Q: A methionine on the target, ringed by nonpolar binder side chains, marks this site on the redox-sensing transcriptional repressor of Clostridium sp. KNHs216.

The target sequence is: MEEINPVPGPKAVRQSRKTDAVVLVGVGKLGKALMSYAGYSVYDLDILAGFDVDPRIIKKGAYGKPVYPVGRLNEICRRLDAKIGVITTPGSCAQPVCDALVKAGIVAVWNYSSVRLKAPPQVMVHHEDMTGSLRRLAEYASKH

The starting minibinder, 66 residues long, is: SDEEKKIVEDLKKNRPRIFEKMYHLISIFAAGLGLSKEELKSKFDSLEDSARRLVNAMIDYYFEQQ

Modelled complex:
């Protein structure tokens, strides 16, 4: 997935901008974990809002961030000028969610689901492999 | 165990950024995805011995802190 990004200060080395506005779809256990401070620090993401279908989660929000109904995805993404979408839905929902994010103007998708996604060529899709990341860290640290 | 504690102490002292990243990933599996200690360890059974011992030590450490 992403290179280990050292934190020499508040600046992101890969970009001249600070963090881009990020939205997350699927505020379940994994989605909540990523919306928390700990999830933010590993991936240098600033997740500003979540989307879900469960009215209880929408009413409550998560970790001080609002959660909107999925039906408002286009409106909210445009309002936030969101460029990055994180998918933490079940695999069966992931492709329709990706399609909806692309229609809403998202240009980069971080896919935490178990399925491969198809998107137009102008949209970057990154597949996150947390198991692989932990394996690589362990292999590196055990040898060095 | 005493061996595992030394593994974690060494990593935390000498490689603190790697320690933090491993701890955070483990927390996502455990708290976020709800995996038990045993379920999480089983994901890494195929690692070579030194890497597997390090991951297992970090998993044990995480759950002891809970």
């Amino acid at each position: 997935m992403e290179e280990i990004n050292p934190v020499p200060g508040p600046k992101a080395v890969r970009q001249s901008r600070k963090t881009d506005a990020v939205v997350l779809v699927g505020v379940g256990k994994l989605g909540k974990a990523l919306m928390s401070y700990a999830g933010y620090s590993v991936y240098d993401l600033d997740i500003l809002a979540g989307f879900d279908v469960d009215p209880r989660i929408i009413k409550k929000g998560a970790y001080g961030k609002p959660v909107y109904p999925v039906g408002r995805l286009n409106e909210i993404c445009r309002r936030l000028d969101a460029k990055i979408g994180v998918i933490t839905t079940p695999g069966s929902c992931a492709q329709p969610v990706c399609d909806a994010l692309v229609k809403a103007g998202i240009v980069a998708v971080w896919n935490y689901s178990s399925v491969r996604l198809k998107a137009p060529p102008q949209v970057m899709v990154h597949h996150e492999d947390m198991t692989g990341s932990l394996r690589r860290l362990a292999e590196y640290a055990s040898k060095h | 165990s005493d061996e595992e504690k030394k593994i974690v102490e060494d990593l935390k002292k000498n490689r603190p950024r790697i320690f933090e990243k491993m701890y955070h990933l483990i927390s996502i599996f455990a708290a976020g995805l709800g995996l038990s200690k045993e379920e999480l360890k089983s994901k890494f059974d195929s690692l070579e011995d030194s890497a597997r011992r390090l991951v297992n030590a970090m998993i044990d450490y995480y759950f002891e802190q809970q």

How do they meet?

A: Every structure and outcome here is computed, so the verdicts reflect predicted interfaces and not measured affinities. The binder's second helix lays M22, L25, I28 and F29 over a largely nonpolar patch that includes that methionine, target M130, along with L30, L134 and L137. Binder F44, L47, A51 and L54 follow the target helix from T131 to S142.

Q: What does H24M do?

A: Binder H24, in the second helix, has no steady target contact. The variant ranks about level with the start, which remains the reference, the design to beat. Methionine reaches target Y37, but that contact appears to add little.

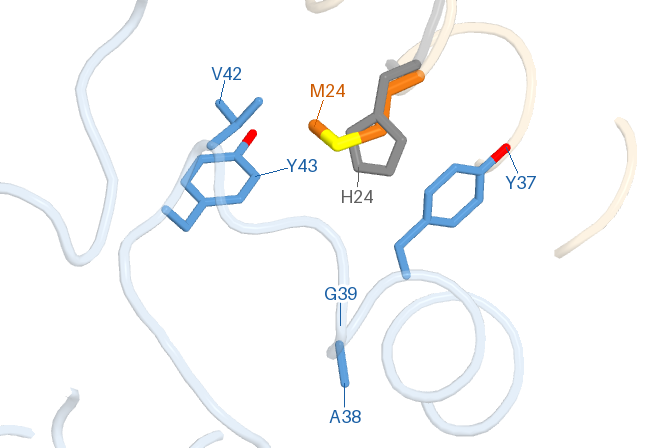
H24M near target Y37, V42 and Y43, with the old side chain gray, the new one orange and target residues blue. Here and below, any dashes link polar atoms that lie close in one sampled model; only those that persist from model to model count as bonds in the text.

Q: And F29W, further along that helix?

A: F29 rests on target M130 and T131. The substitution is predicted to be severely damaging and is dropped. The binder can no longer be placed with confidence, so there are no contacts to interpret; tryptophan may simply be too bulky.

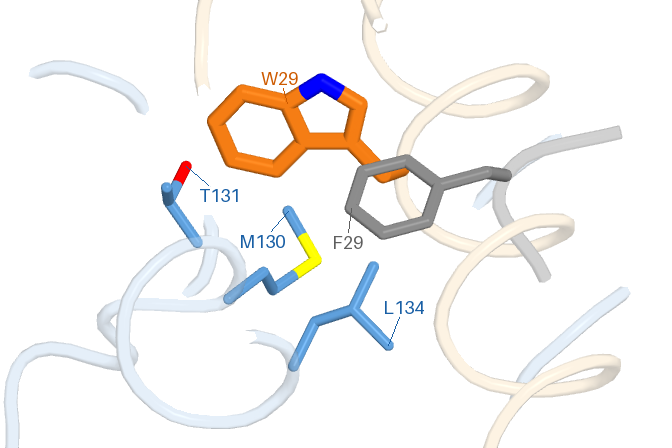
F29W beside target M130, T131 and L134.

Q: What about reversing a charge with E48R?

A: E48 sits in a binder loop without a steady partner on the target. The ranking hardly moves, and the reference stays. Arginine finds no partner either, which probably explains the indifference.

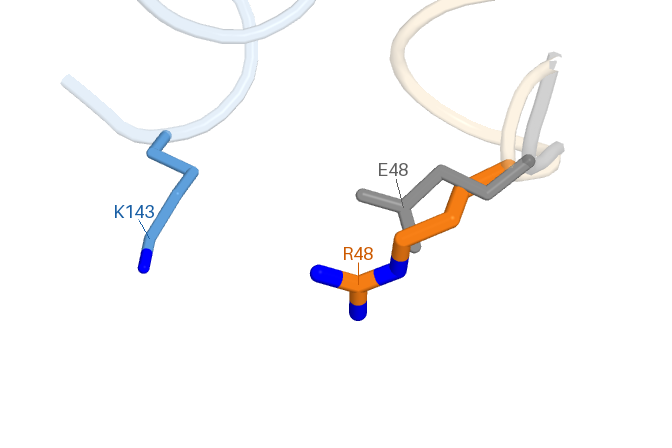
E48R with target K143.

Q: How does H24F+L25Q fare?

A: H24 has no lasting contact, while its neighbor L25 lies against target M130, S133 and L134. The pair ranks better and becomes the reference. F24 meets target Y37, and Q25 retains only L134. Elsewhere, binder I18, I28 and L33 gain target L137, A33 and M130 respectively, while binder L54 loses A138. Packing between aromatic rings may help, but this variant cannot divide the credit.

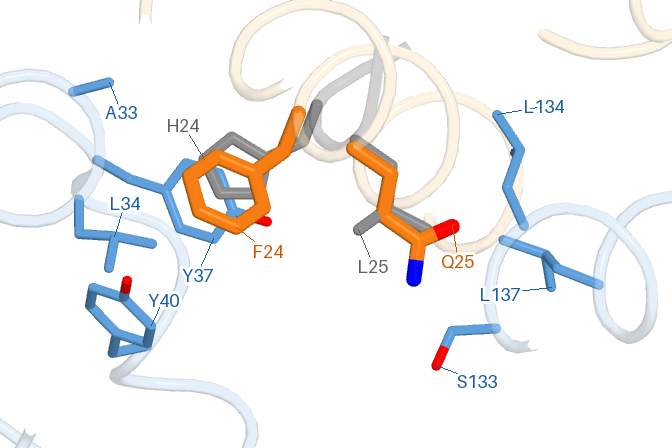
H24F+L25Q among target L34, Y37, Y40, S133 and L134.

Q: What happens with F24L?

A: The phenylalanine being replaced leans on target Y37. The predicted effect is negative, so F24 stays. Leucine still touches Y37, but binder I28 loses target A33 and L34. Since methionine also offers no gain over histidine, a large nonpolar ring seems to seat this helix better.

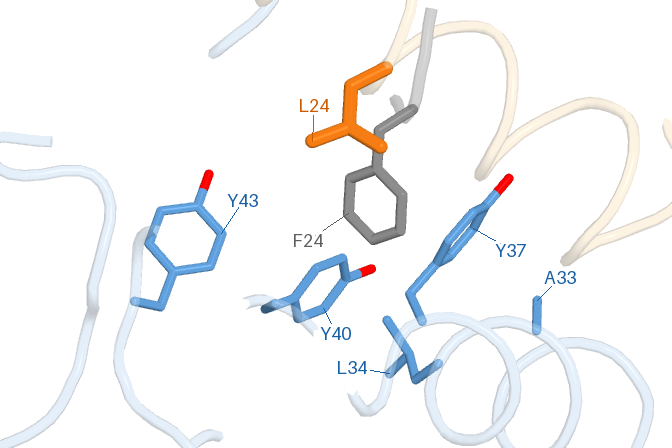
F24L near target A33, L34, Y37 and Y40.

Q: And I28L+F29K?

A: In the reference, I28 touches target A33 and L34, and F29 covers M130, T131 and L134. This variant ranks far worse and is discarded. L28 contacts target L30 and L34, while the lysine lies against M130 and hydrogen bonds to its backbone. Binder G32 loses its backbone hydrogen bond with target L30. A charge on a nonpolar patch is a plausible cause, though the substitutions are not separated here.

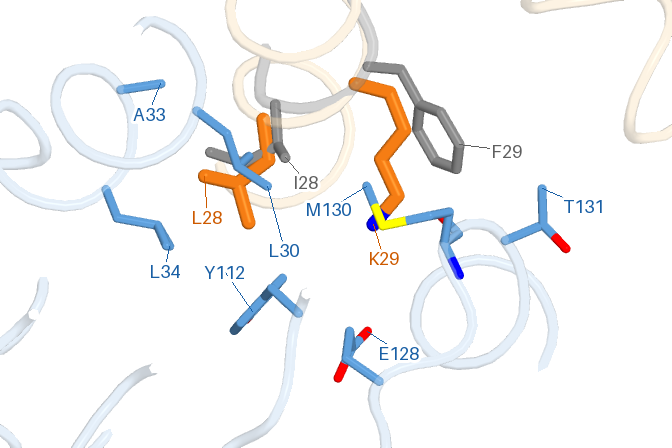
I28L+F29K with target L30, A33, L34, M130 and T131.

Q: What comes of S27H?

A: S27, in the second helix, makes no consistent contact. The variant is predicted to bind more tightly and takes over as the reference. Histidine rests on target A33 and hydrogen bonds to S36. Its longer, polar side chain probably spans a gap that serine cannot.

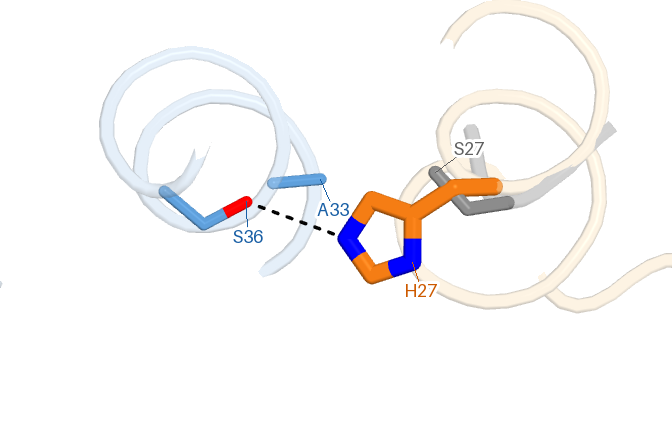
S27H facing target A33 and S36.

Q: What about K43R, in the third helix?

A: Binder K43 only grazes target T131 and R135. The substitution is predicted to be tolerated, without enough benefit to be kept. Arginine hydrogen bonds to T131, and its backbone to R135. Such bonds may do little more than replace bonds to water.

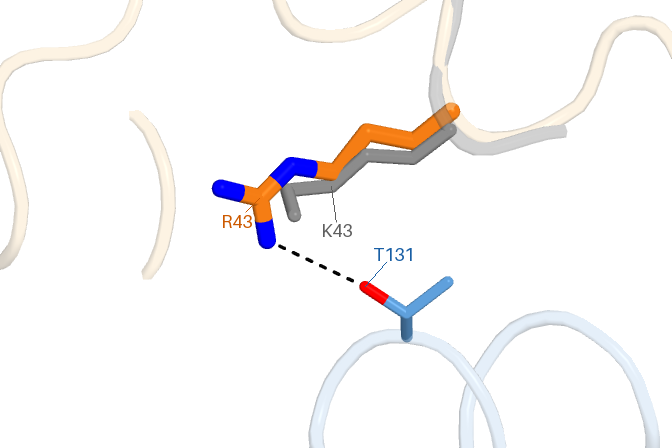
K43R beside target T131.

Q: How does E20A+Q25L compare?

A: E20, in the second helix, brushes target Y37 and V42. Q25 now hydrogen bonds to target Y43 and touches S133 and L134. The variant is predicted to bind more weakly, so the reference holds. A20 has no steady contact, and L25 meets target M130, S133 and L134 without the bond to Y43. Losing that bond may matter, but E20A could also contribute.

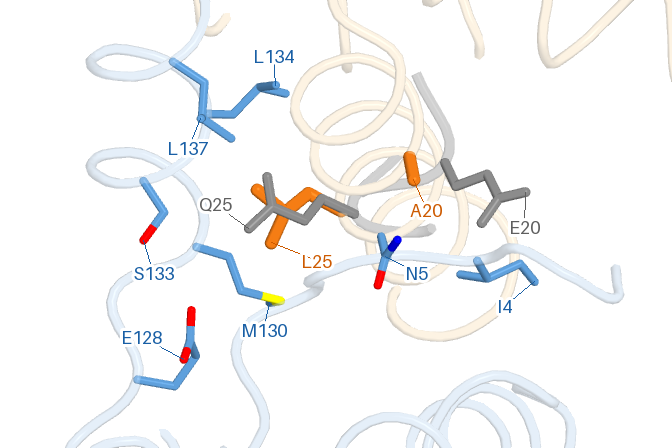
E20A+Q25L with target M130, S133, L134 and L137.

Q: And Q25Y on its own?

A: It replaces the same glutamine, set between target Y43, S133 and L134. The predicted effect is neutral, and Q25 remains. Tyrosine preserves those contacts, including the hydrogen bond, and adds target V7, M130 and L137. A polar group may count for more here than extra contact area.

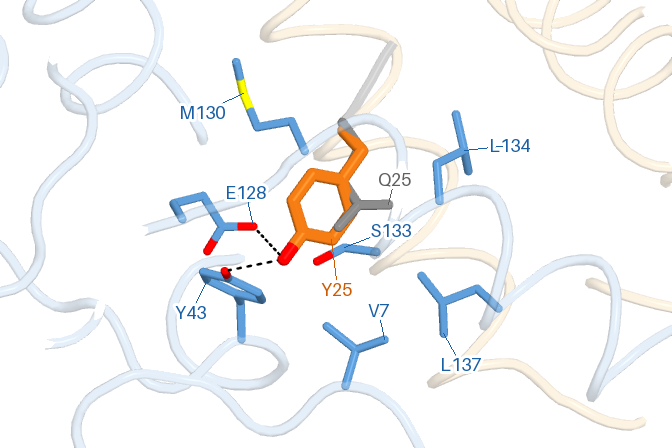
Q25Y among target V7, Y43, M130, S133, L134 and L137.

Q: What does K21E+F29L give?

A: K21, in the second helix, lies along target V42, Y43 and L137, while F29 covers M130, T131 and L134. The pair ranks about the same and is not adopted. E21 keeps L137 and forms a salt bridge with target K11. Leucine retains the phenylalanine's partners, suggesting that position 29 can do without a ring, although opposing effects could be cancelling.

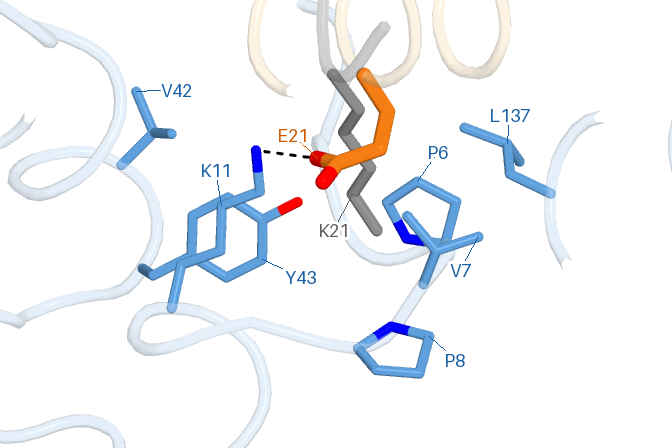
K21E near target K11, V42, Y43 and L137.

Q: What about H27A?

A: H27 touches target A33 and hydrogen bonds to S36. The predicted effect is strongly negative, so histidine stays. Alanine holds neither contact. Together with the serine comparison, this suggests that reaching those residues matters.

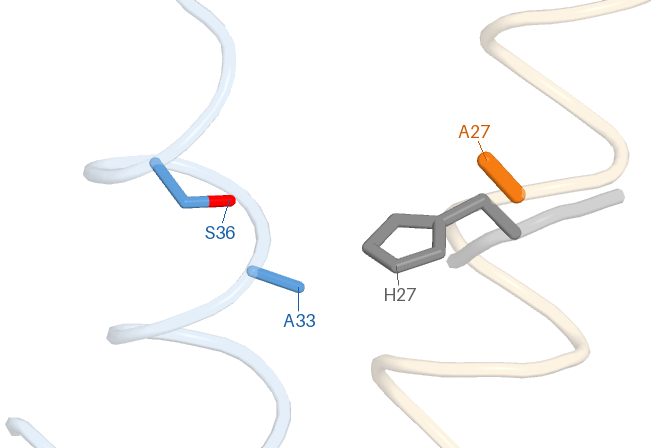
H27A facing target A33 and S36.

Q: And L11V, in the first helix?

A: L11 makes only glancing contact with target A141. The ranking is essentially unchanged, as is the reference. Valine has no steady contact, and small gains and losses appear elsewhere. The position seems peripheral to the interface.

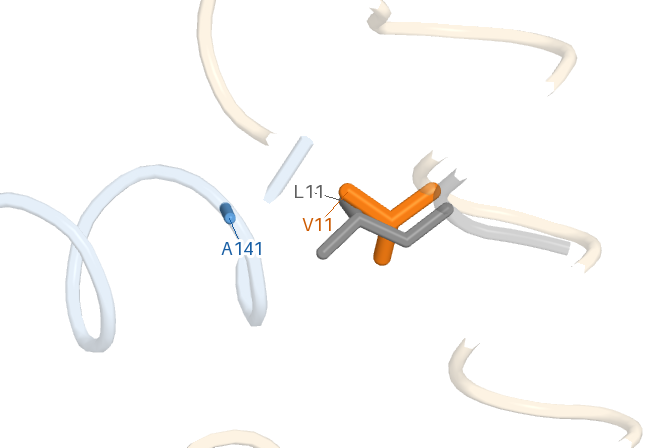
L11V near target A141.

Q: How does E48M do?

A: In this reference, the loop glutamate just skims target K143. Methionine is predicted to be tolerated but is not carried forward. Like arginine, it finds no lasting partner, so the chemistry here probably matters little to the target.

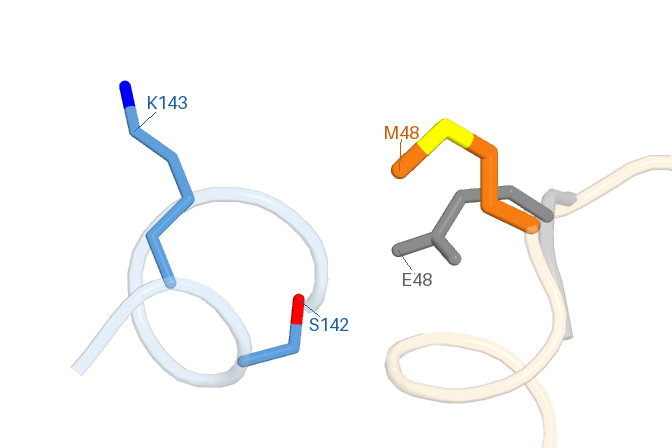
E48M with target S142 and K143.

Q: What follows from G32A?

A: G32, in the second helix, lightly touches target K29, L30 and A33. Alanine is predicted to be damaging, and glycine stays. The new methyl group meets target L30, while binder H27 loses A33 and Q25 loses S133. Even this small addition may nudge the helix away from the target.

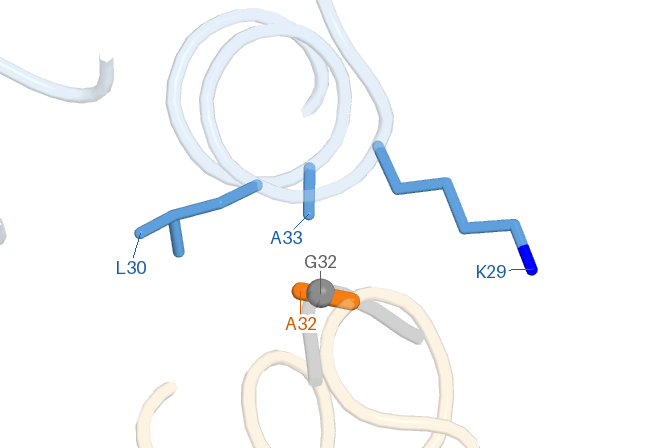
G32A beside target K29, L30 and A33.

Q: What about I28L alone?

A: I28 now sits against target A33, L34 and M130. The substitution is predicted to be advantageous and enters the reference. Leucine keeps those partners and adds target L30, probably because branching further from the backbone fits this surface better. That points to the lysine as the likely problem in I28L+F29K, although the background differs at position 27.

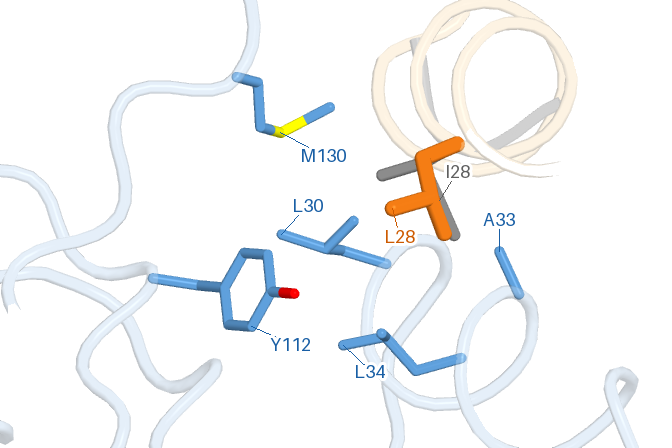
I28L among target L30, A33, L34, Y112 and M130.

Q: And E20M+K21R?

A: E20 scarcely reaches target Y37, and K21 rests on Y43. The variant ranks alongside the reference and does not replace it. M20 meets target Y40 and V42, while R21 touches N5, V42 and Y43. The contacts do not explain why the wider footprint brings no gain.

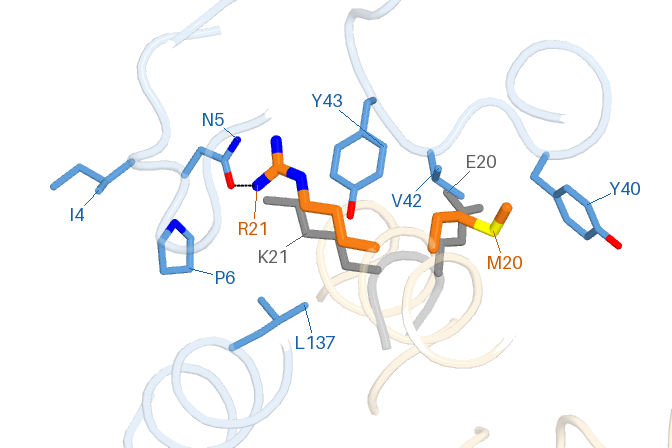
E20M+K21R near target N5, Y40, V42 and Y43.

Q: How does F29M+A51S turn out?

A: F29 covers target M130, T131 and L134, and A51, in the fourth helix, touches A138 and E139. Their combined predicted effect is negligible, and neither is kept. M29 retains M130 and T131, while binder I26 picks up target L134. S51 touches target A138 and hydrogen bonds to S142. Gains and losses may roughly balance.

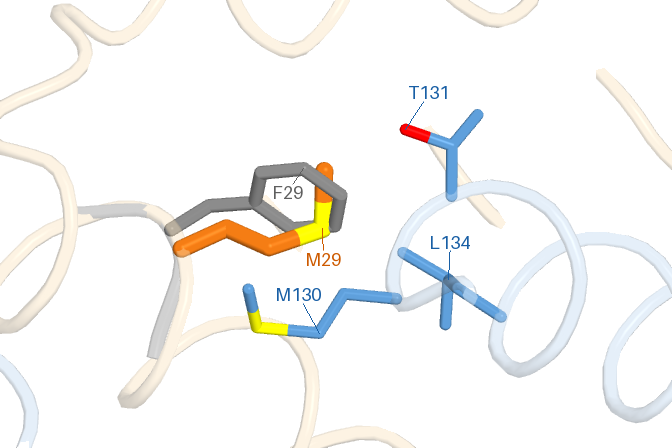
F29M beside target M130, T131 and L134.

Q: What does R17S change?

A: R17, early in the second helix, has only marginal contact with target E3 and V42. Serine is predicted to be tolerated, leaving the reference in place. It still grazes V42, so the long charged side chain apparently contributes little.

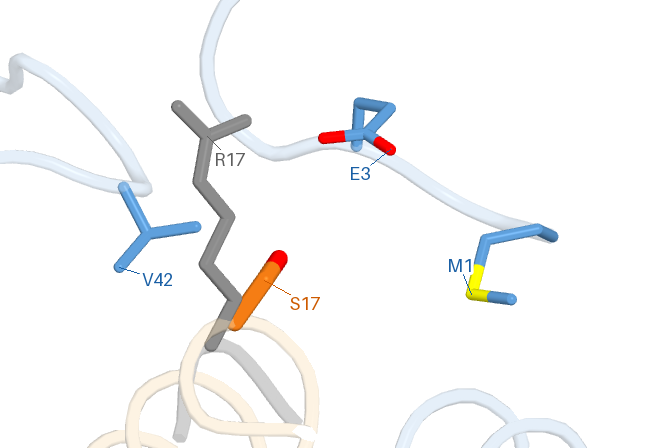
R17S near target M1, E3 and V42.

Q: Which design ranks best overall?

A: The one carrying H24F+L25Q+S27H+I28L, which ranks far better than the start and has a confidently predicted interface.

Its sequence is: SDEEKKIVEDLKKNRPRIFEKMYFQIHLFAAGLGLSKEELKSKFDSLEDSARRLVNAMIDYYFEQQ

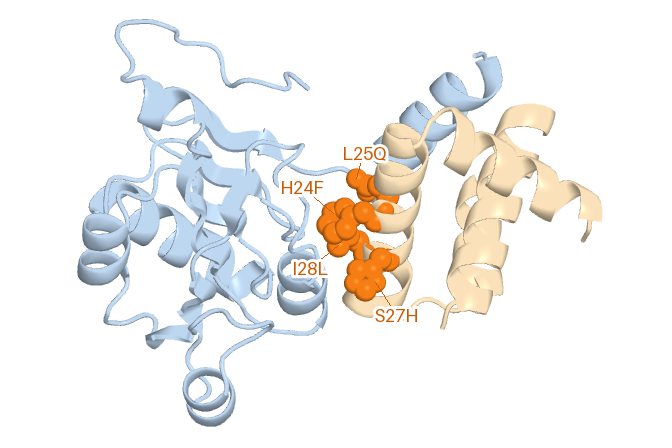
The whole final complex, with the target pale blue, the binder pale orange and side chains that differ from the start as orange spheres.

Q: So what does this target want from a binder?

A: The predictions favor a helix that lays nonpolar side chains across target L30, L34, M130 and L134, with shape mattering as well as greasiness. On the binder, that means leucine over isoleucine at 28 and phenylalanine at 24, against target Y37. Position 29 suits phenylalanine, with leucine and methionine tolerated in paired substitutions.

They also favor well-placed polar groups. Histidine at 27 reaches target A33 and S36, where serine and alanine fall short. Glutamine and tyrosine rank alike at 25, though their advantage over leucine is never isolated. Binder R15, I18, M22, F44, L47, A51 and L54 extend the modelled interface along the target's C-terminal stretch, but no variant probes their preferences.

The predictions argue against tryptophan and probably lysine at 29, a short side chain at 27, leucine at 24 and even a methyl group at 32. Substitutions at 11, 17, 43 and 48 make little difference, and added contacts alone do not ensure tighter predicted binding.